Substitutions in a nanobody against a Pseudomonas DUF1652 domain-containing protein

Target, a DUF1652 domain-containing protein from Pseudomonas: MDMLIKQLKTVTAGRYHIVTETSPEGLQVDCLDLQCNLVATRRLTAAQLQNKILMTAVYADLKGTLGY

Starting nanobody, numbered sequentially along the chain: EVQLVESGGGLVQPGGSLRLSCAASGRTSHIRLRAWYRQAPGKGRELVAGIVYDYLKIYADSVKGRFTISRDNAKNTLYLQMNSLRPEDTAVYYCAARTRVYGTVRVLPRIRRYYWGQGTLVTVSS

This is the structural model for those sequences.
Amino acid sequence: MDMLIKQLKTVTAGRYHIVTETSPEGLQVDCLDLQCNLVATRRLTAAQLQNKILMTAVYADLKGTLGY
Amino acid sequence: EVQLVESGGGLVQPGGSLRLSCAASGRTSHIRLRAWYRQAPGKGRELVAGIVYDYLKIYADSVKGRFTISRDNAKNTLYLQMNSLRPEDTAVYYCAARTRVYGTVRVLPRIRRYYWGQGTLVTVSS
Repeated sequence: MDMLIKQLKTVTAGRYHIVTETSPEGLQVDCLDLQCNLVATRRLTAAQLQNKILMTAVYADLKGTLGY
Repeated sequence: EVQLVESGGGLVQPGGSLRLSCAASGRTSHIRLRAWYRQAPGKGRELVAGIVYDYLKIYADSVKGRFTISRDNAKNTLYLQMNSLRPEDTAVYYCAARTRVYGTVRVLPRIRRYYWGQGTLVTVSS
């Protein structure tokens, strides 16, 4: 997941801020525009983070949601 | 519910400094974005600076190097230190907060609950 988040940050640089919060319950991924409006958010459980197929799908979904 | 109260605005000469404060009360433990916005007469409200998840600081290009955002968790207070002030910084400055979005929402949530203070006027003039 860290690699996919890094990739998303790279792809969206200049248009969005990708911000994460980790907890024992999982990972929250927030996408903010340059005015700090939240434009997309996803919450992933610890179990979901271990599923590589799901994580690839989540990455593709977020990328598409942000217009990439 | 969160309440925000700004203070510290006033009249200052170009090149001067001001420190704005924003006291937060209520259910503050769920806040994940804390920010300052400003609105000049006849213009839209724009981001000045923000803190996201207590670690990412974001600044508008027009204020980088002159303004510093910070917070004091024990006092639930957000600060904006404004240095090297210019006439174009004249505006009403607003404190804003956004709470965490939880859960299992099937539709992507758009942020629906921003909290705003009443604003504090900053005038930079000779």

Every structure and outcome here comes from computation, not from an assay.

1. Does the candidate with R32Q and I111G gain or lose affinity relative to the start? Prediction: It gains affinity. In CDR1, R32 forms a salt bridge with target E21, whereas neutral Q32 hydrogen-bonds to target D30. CDR3 position 111 makes no lasting contact either way, though nearby L108 now meets target L38. Neither substitution is isolated, and both are carried forward.

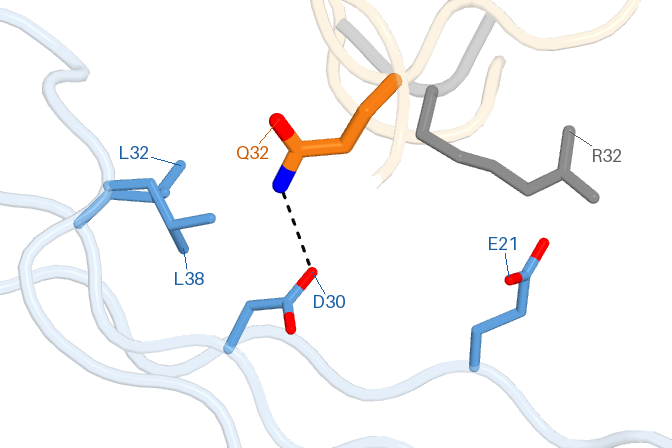
R32Q near target E21 and D30, with the old side chain gray, the new one orange and target residues blue. Throughout, dashed lines are the polar contacts of just the one model drawn; the description keeps to bonds found in a majority of the models.

2. Against the best design so far, do I58L, L108V and Y114W make a better, worse or equivalent binder? Prediction: A much worse binder. Beforehand, I58 in CDR2 rests on target H17 and C36, while in CDR3, L108 lies against target L38 and V39 and Y114 hydrogen-bonds to target N37. The candidate cannot be placed reliably, leaving the cause open.

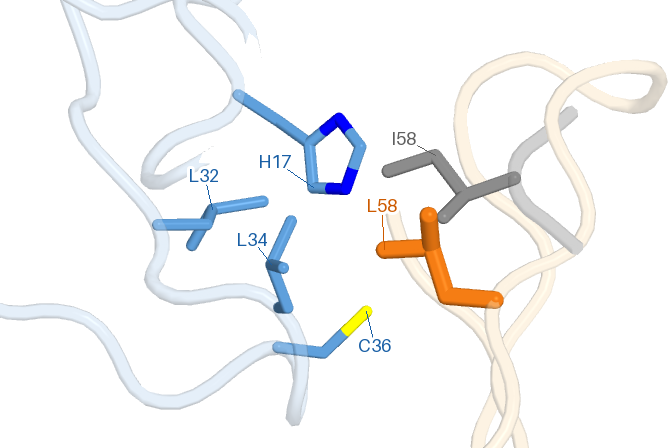
I58L beside target H17, L32, L34 and C36.

3. Is Y53Q worth making? Prediction: Probably not; binding is expected to fall sharply. Y53 in CDR2 covers target V19, E21 and D30 and hydrogen-bonds to that aspartate. No dependable complex emerges with glutamine, which can form hydrogen bonds but presumably cannot replace a broad ring lying across the target's strands.

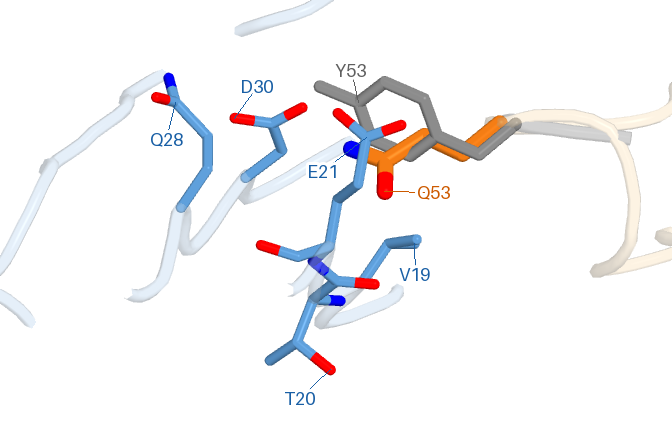
Y53Q laid onto the earlier pose, near target V19, E21 and D30.

4. Is affinity gained or lost with L33H, Y55N and V105L? Prediction: Much is lost. L33 in CDR1 ordinarily touches target C36, Y55 in CDR2 meets target V19 and the T20 backbone, and V105 in CDR3 pairs backbones with target T41. Polar replacements may weaken the first two contacts, but the candidate's position is too uncertain to tell.

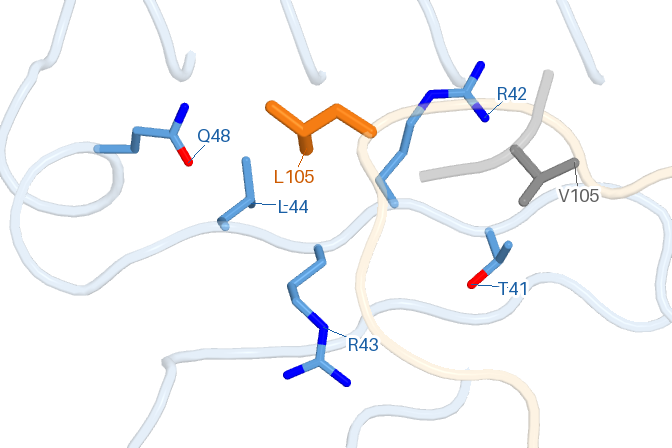
V105L laid onto the earlier pose, near target T41, R42 and R43.

5. Evaluate L108V alone: better, worse or equivalent? Prediction: A better binder. Valine keeps leucine's contacts with target L38 and V39, adds target A40, and forms a backbone hydrogen bond with target V39. Binder Y102 also picks up target R43. A beta-branched residue favors an extended backbone, which may help CDR3 align with this strand. L108V is kept, and candidate 2's loss probably involves its other substitutions.

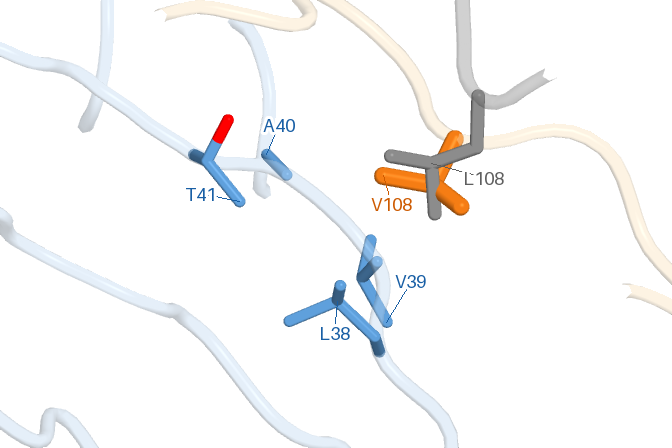
L108V beside target L38, V39, A40 and T41.

6. Would T104F in CDR3 be worthwhile? Prediction: Probably not; modelled binding falls. Both side chains lean on target R42, but the hydrogen bond to the target's R43 backbone disappears, as do binder Y102's contacts with that residue. A small polar threonine seems to suit this spot better than a bulky ring.

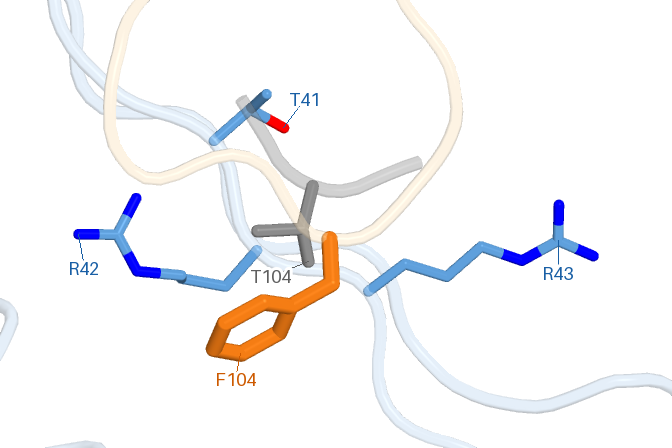
T104F beside target T41, R42 and R43.

7. Do Y53F and Y102G together raise or lower affinity? Prediction: They lower it greatly. Phenylalanine lacks the hydroxyl that Y53 can offer target D30, and glycine removes the CDR3 side chain lying against target R43. No trustworthy arrangement is found, and either loss could be responsible.

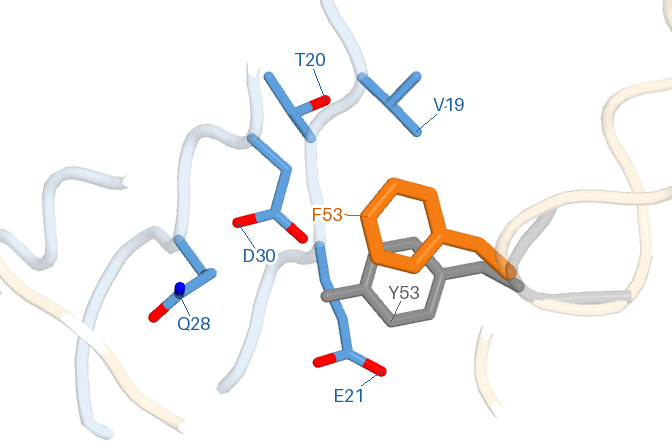
Y53F laid onto the earlier pose, near target V19, E21 and D30.

8. Is the candidate with Y53N and R112I better, worse or equivalent? Prediction: A far worse binder. N53 retains target V19 and bonds to the target's T20 backbone, but gives up target E21 and D30. In CDR3, I112 reaches target L38, where arginine had no stable partner. The binder shifts and its Q32 also releases target D30, consistent with Y53 acting as an anchor.

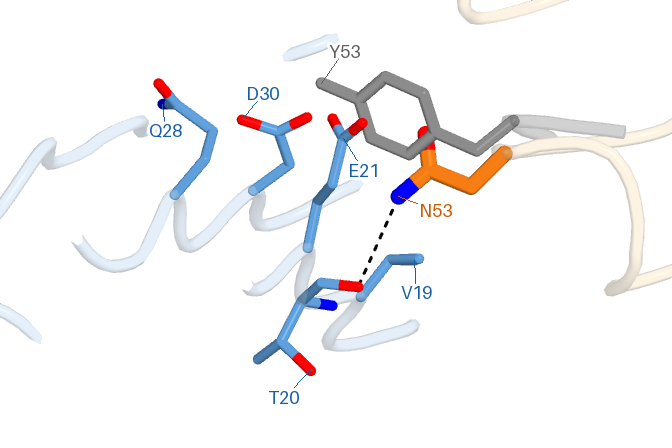
Y53N beside target V19, T20, E21 and D30.

9. Are Y102L and R106Q in CDR3 worth making? Prediction: Probably not; binding is expected to weaken. Y102 engages target R43, and R106 contacts target R42, despite their like charges, while forming a salt bridge with target D61. Neither replacement holds a contact, and neighboring backbone bonds to target Q28 and T41 vanish, suggesting a loosened loop.

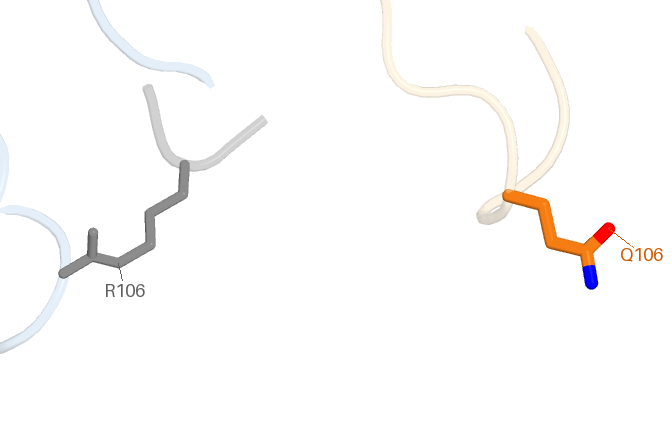
R106Q, with the old binder laid onto the new pose and no target residue drawn.

10. Does combining I58M, T104D and R113S gain or lose affinity? Prediction: It loses a great deal. M58 adds target L34 to isoleucine's contacts, D104 adds a salt bridge with target R42, and CDR3 position 113 stays unengaged. However, binder L56 leaves target V19 and binder Y102 leaves target R43, losses that may outweigh the additions.

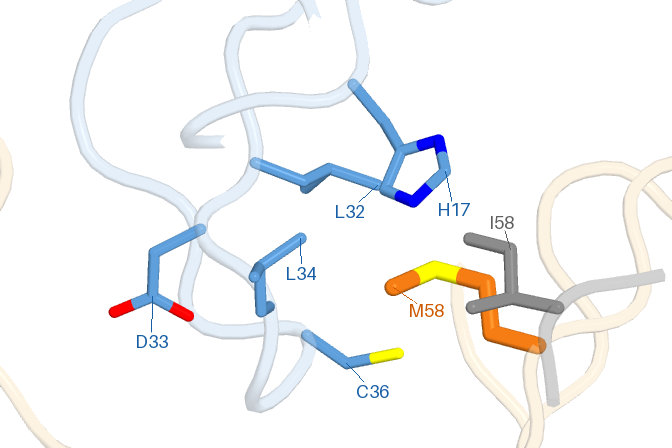
I58M among target H17, L32, L34 and C36.

11. Evaluate T104D by itself: better, worse or equivalent? Prediction: A much worse binder. Aspartate might seem a natural partner for target R42 and R43, which T104 contacts, yet it yields no reliable complex. Since phenylalanine also loses here, threonine's shape and hydroxyl may matter more than charge or bulk.

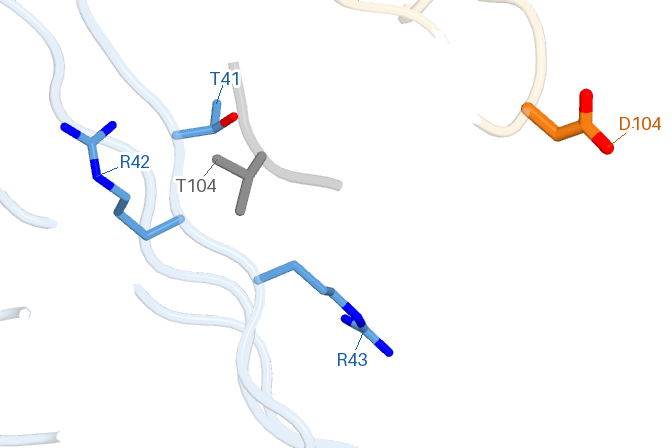
T104D laid onto the earlier pose, near target T41, R42 and R43.

12. Is it worth pairing Y55E with V108S? Prediction: Probably not; computed binding drops steeply. Y55 bonds to the target's T20 backbone, and V108 sits along target L38, V39 and A40. Glutamate may be repelled by nearby target E21, and serine offers little nonpolar surface, but without a credible placement neither explanation can be checked.

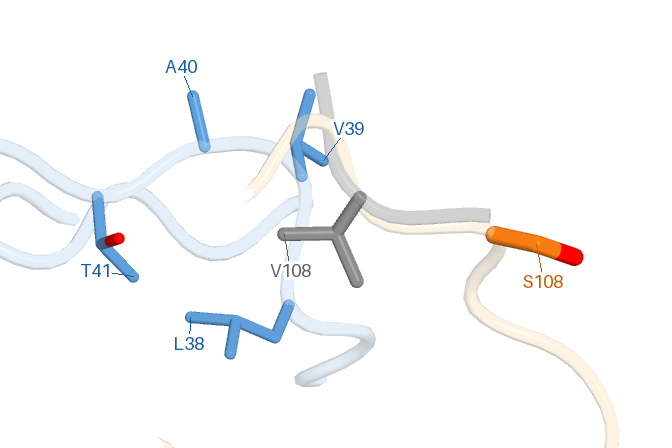
V108S laid onto the earlier pose, near target L38, V39 and A40.

13. Does affinity rise or fall with Q32F and V108S? Prediction: It falls sharply. F32 gives up the hydrogen bond to target D30 and only grazes target L32 and L38. S108 loses all of valine's contacts, including the backbone pairing with target V39. Serine is again a suspect, though it is not tested alone.

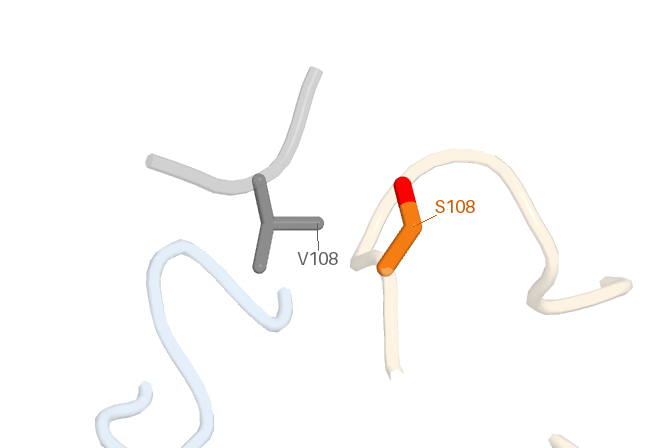
V108S, with the old binder laid onto the new pose and no target residue drawn.

14. Does R110G in CDR3 give a better, worse or equivalent binder? Prediction: A far worse binder. Neither residue touches the target consistently here, so direct contacts do not explain the result. Binder Y102 and G103 lose hydrogen bonds to target R43, Q28 and T41, perhaps because glycine makes the loop too flexible.

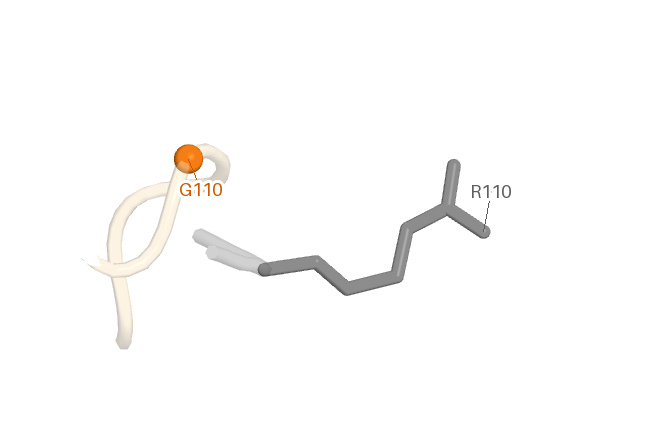
R110G, with the old binder laid onto the new pose and no target residue drawn.

15. Would I58N with Y114D be worthwhile? Prediction: Probably not; a large drop in binding is expected. Asparagine puts a polar group where I58 meets target H17 and C36, and aspartate replaces the tyrosine bonded to target N37. Lost nonpolar surface is a plausible cause, although the complex is too uncertain to inspect.

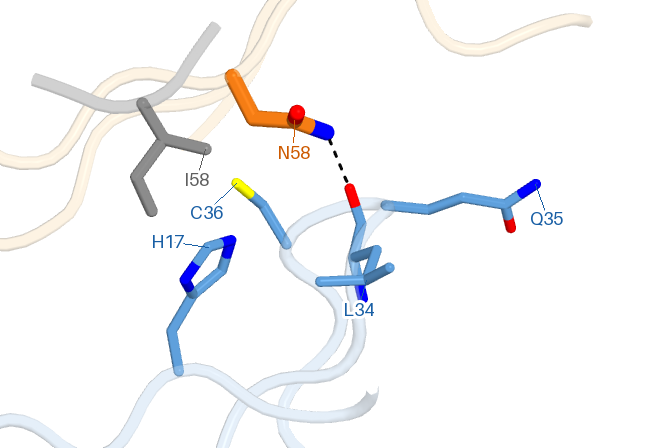
I58N beside target H17, L34, Q35 and C36.

16. Does I58M alone gain or lose affinity? Prediction: It loses affinity. The longer methionine keeps target H17 and C36 and extends to target L34. As in candidate 10, though, binder L56 and Y102 part from target V19 and R43, so the extra reach appears to carry a cost elsewhere.

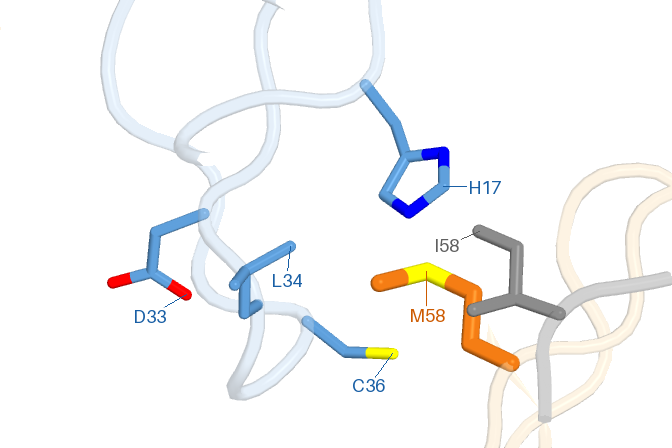
I58M beside target H17, D33, L34 and C36.

17. Evaluate L56Y, I58M and Y114F together: better, worse or equivalent? Prediction: A better binder. In CDR2, Y56 keeps leucine's contact with target V19 and adds packing and a hydrogen bond with target H17, while M58 again reaches target L34. F114 loses the bond to target N37 and only brushes the surface, and binder Y102 disengages. Since I58M alone loses, its companions probably supply or enable the gain, though neither is isolated. All three are carried forward.

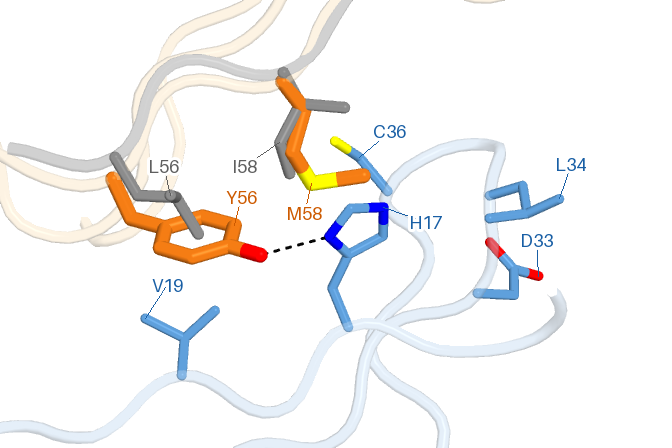
I58M and L56Y beside target H17, V19, L34 and C36.

18. Is Y53K worth adding to the best design so far? Prediction: Probably not; modelled binding falls greatly. Y53 now spans target V19, T20, E21 and D30. Lysine could in principle pair with either acid, but no convincing complex results, again suggesting a need for tyrosine's ring and hydroxyl.

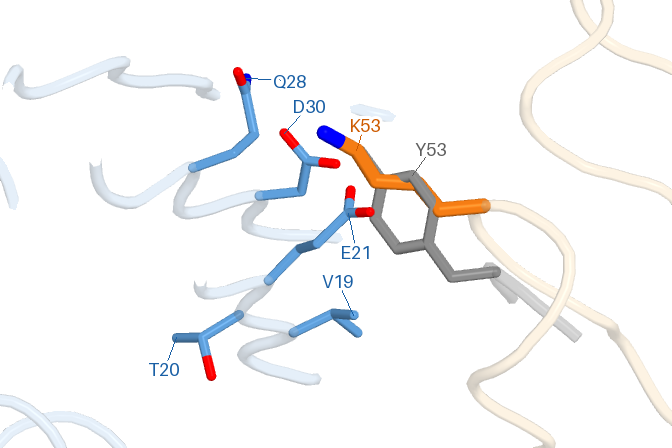
Y53K laid onto the earlier pose, near target V19, T20, E21 and D30.

19. Is affinity gained or lost with Y55T, Y102S and T104W? Prediction: Much is lost. T55 drops tyrosine's contacts with target V19 and T20. S102, replacing an unengaged tyrosine, only skims target R43. W104 keeps target R42 and reaches target V58, but forfeits the bond to the target's R43 backbone. The changes at 55 and 104 are both plausible causes.

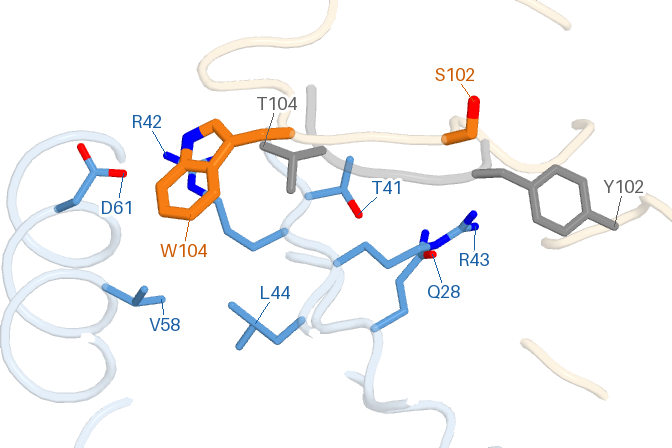
T104W and Y102S near target R42, R43 and V58.

The best design overall is candidate 17, which carries R32Q, L56Y, I58M, L108V, I111G and Y114F. It is predicted to bind far better than the start, with moderate confidence in the modelled interface.

Final sequence: EVQLVESGGGLVQPGGSLRLSCAASGRTSHIQLRAWYRQAPGKGRELVAGIVYDYYKMYADSVKGRFTISRDNAKNTLYLQMNSLRPEDTAVYYCAARTRVYGTVRVVPRGRRFYWGQGTLVTVSS

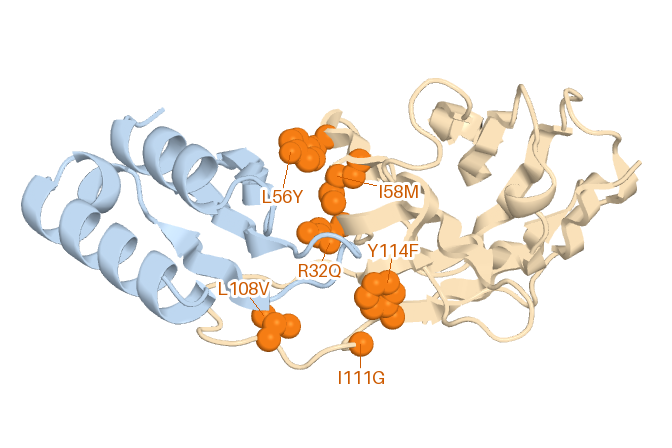
The whole final complex, with the target pale blue, the binder pale orange and side chains that differ from the start as orange spheres.

The predictions favor an aromatic CDR2 over the target's H17, V19 and T20. Binder Y53, which also hydrogen-bonds to target D30, has the strongest support, with tyrosines at 55 and 56 alongside it. Position 58 suits a nonpolar side chain near target C36: isoleucine, or methionine when accompanied by Y56 and F114. In CDR1, the favored design offers polar Q32 to target D30 and nonpolar L33 to target C36, while framework Y37 and L47 hold target Q35.

In CDR3, the predictions favor a backbone running along target L38 to R43, with compact valine at 108, threonine at 104, V105 paired with target T41, and R106 reaching target D61. They argue against replacing Y53, putting bulk or negative charge at 104, or placing glycine at 110, and, less directly, against small polar residues at 55, 58 and 108. A charge that merely looks complementary, as in Y53K or T104D, is predicted to be a poor trade for existing packing and hydrogen bonds.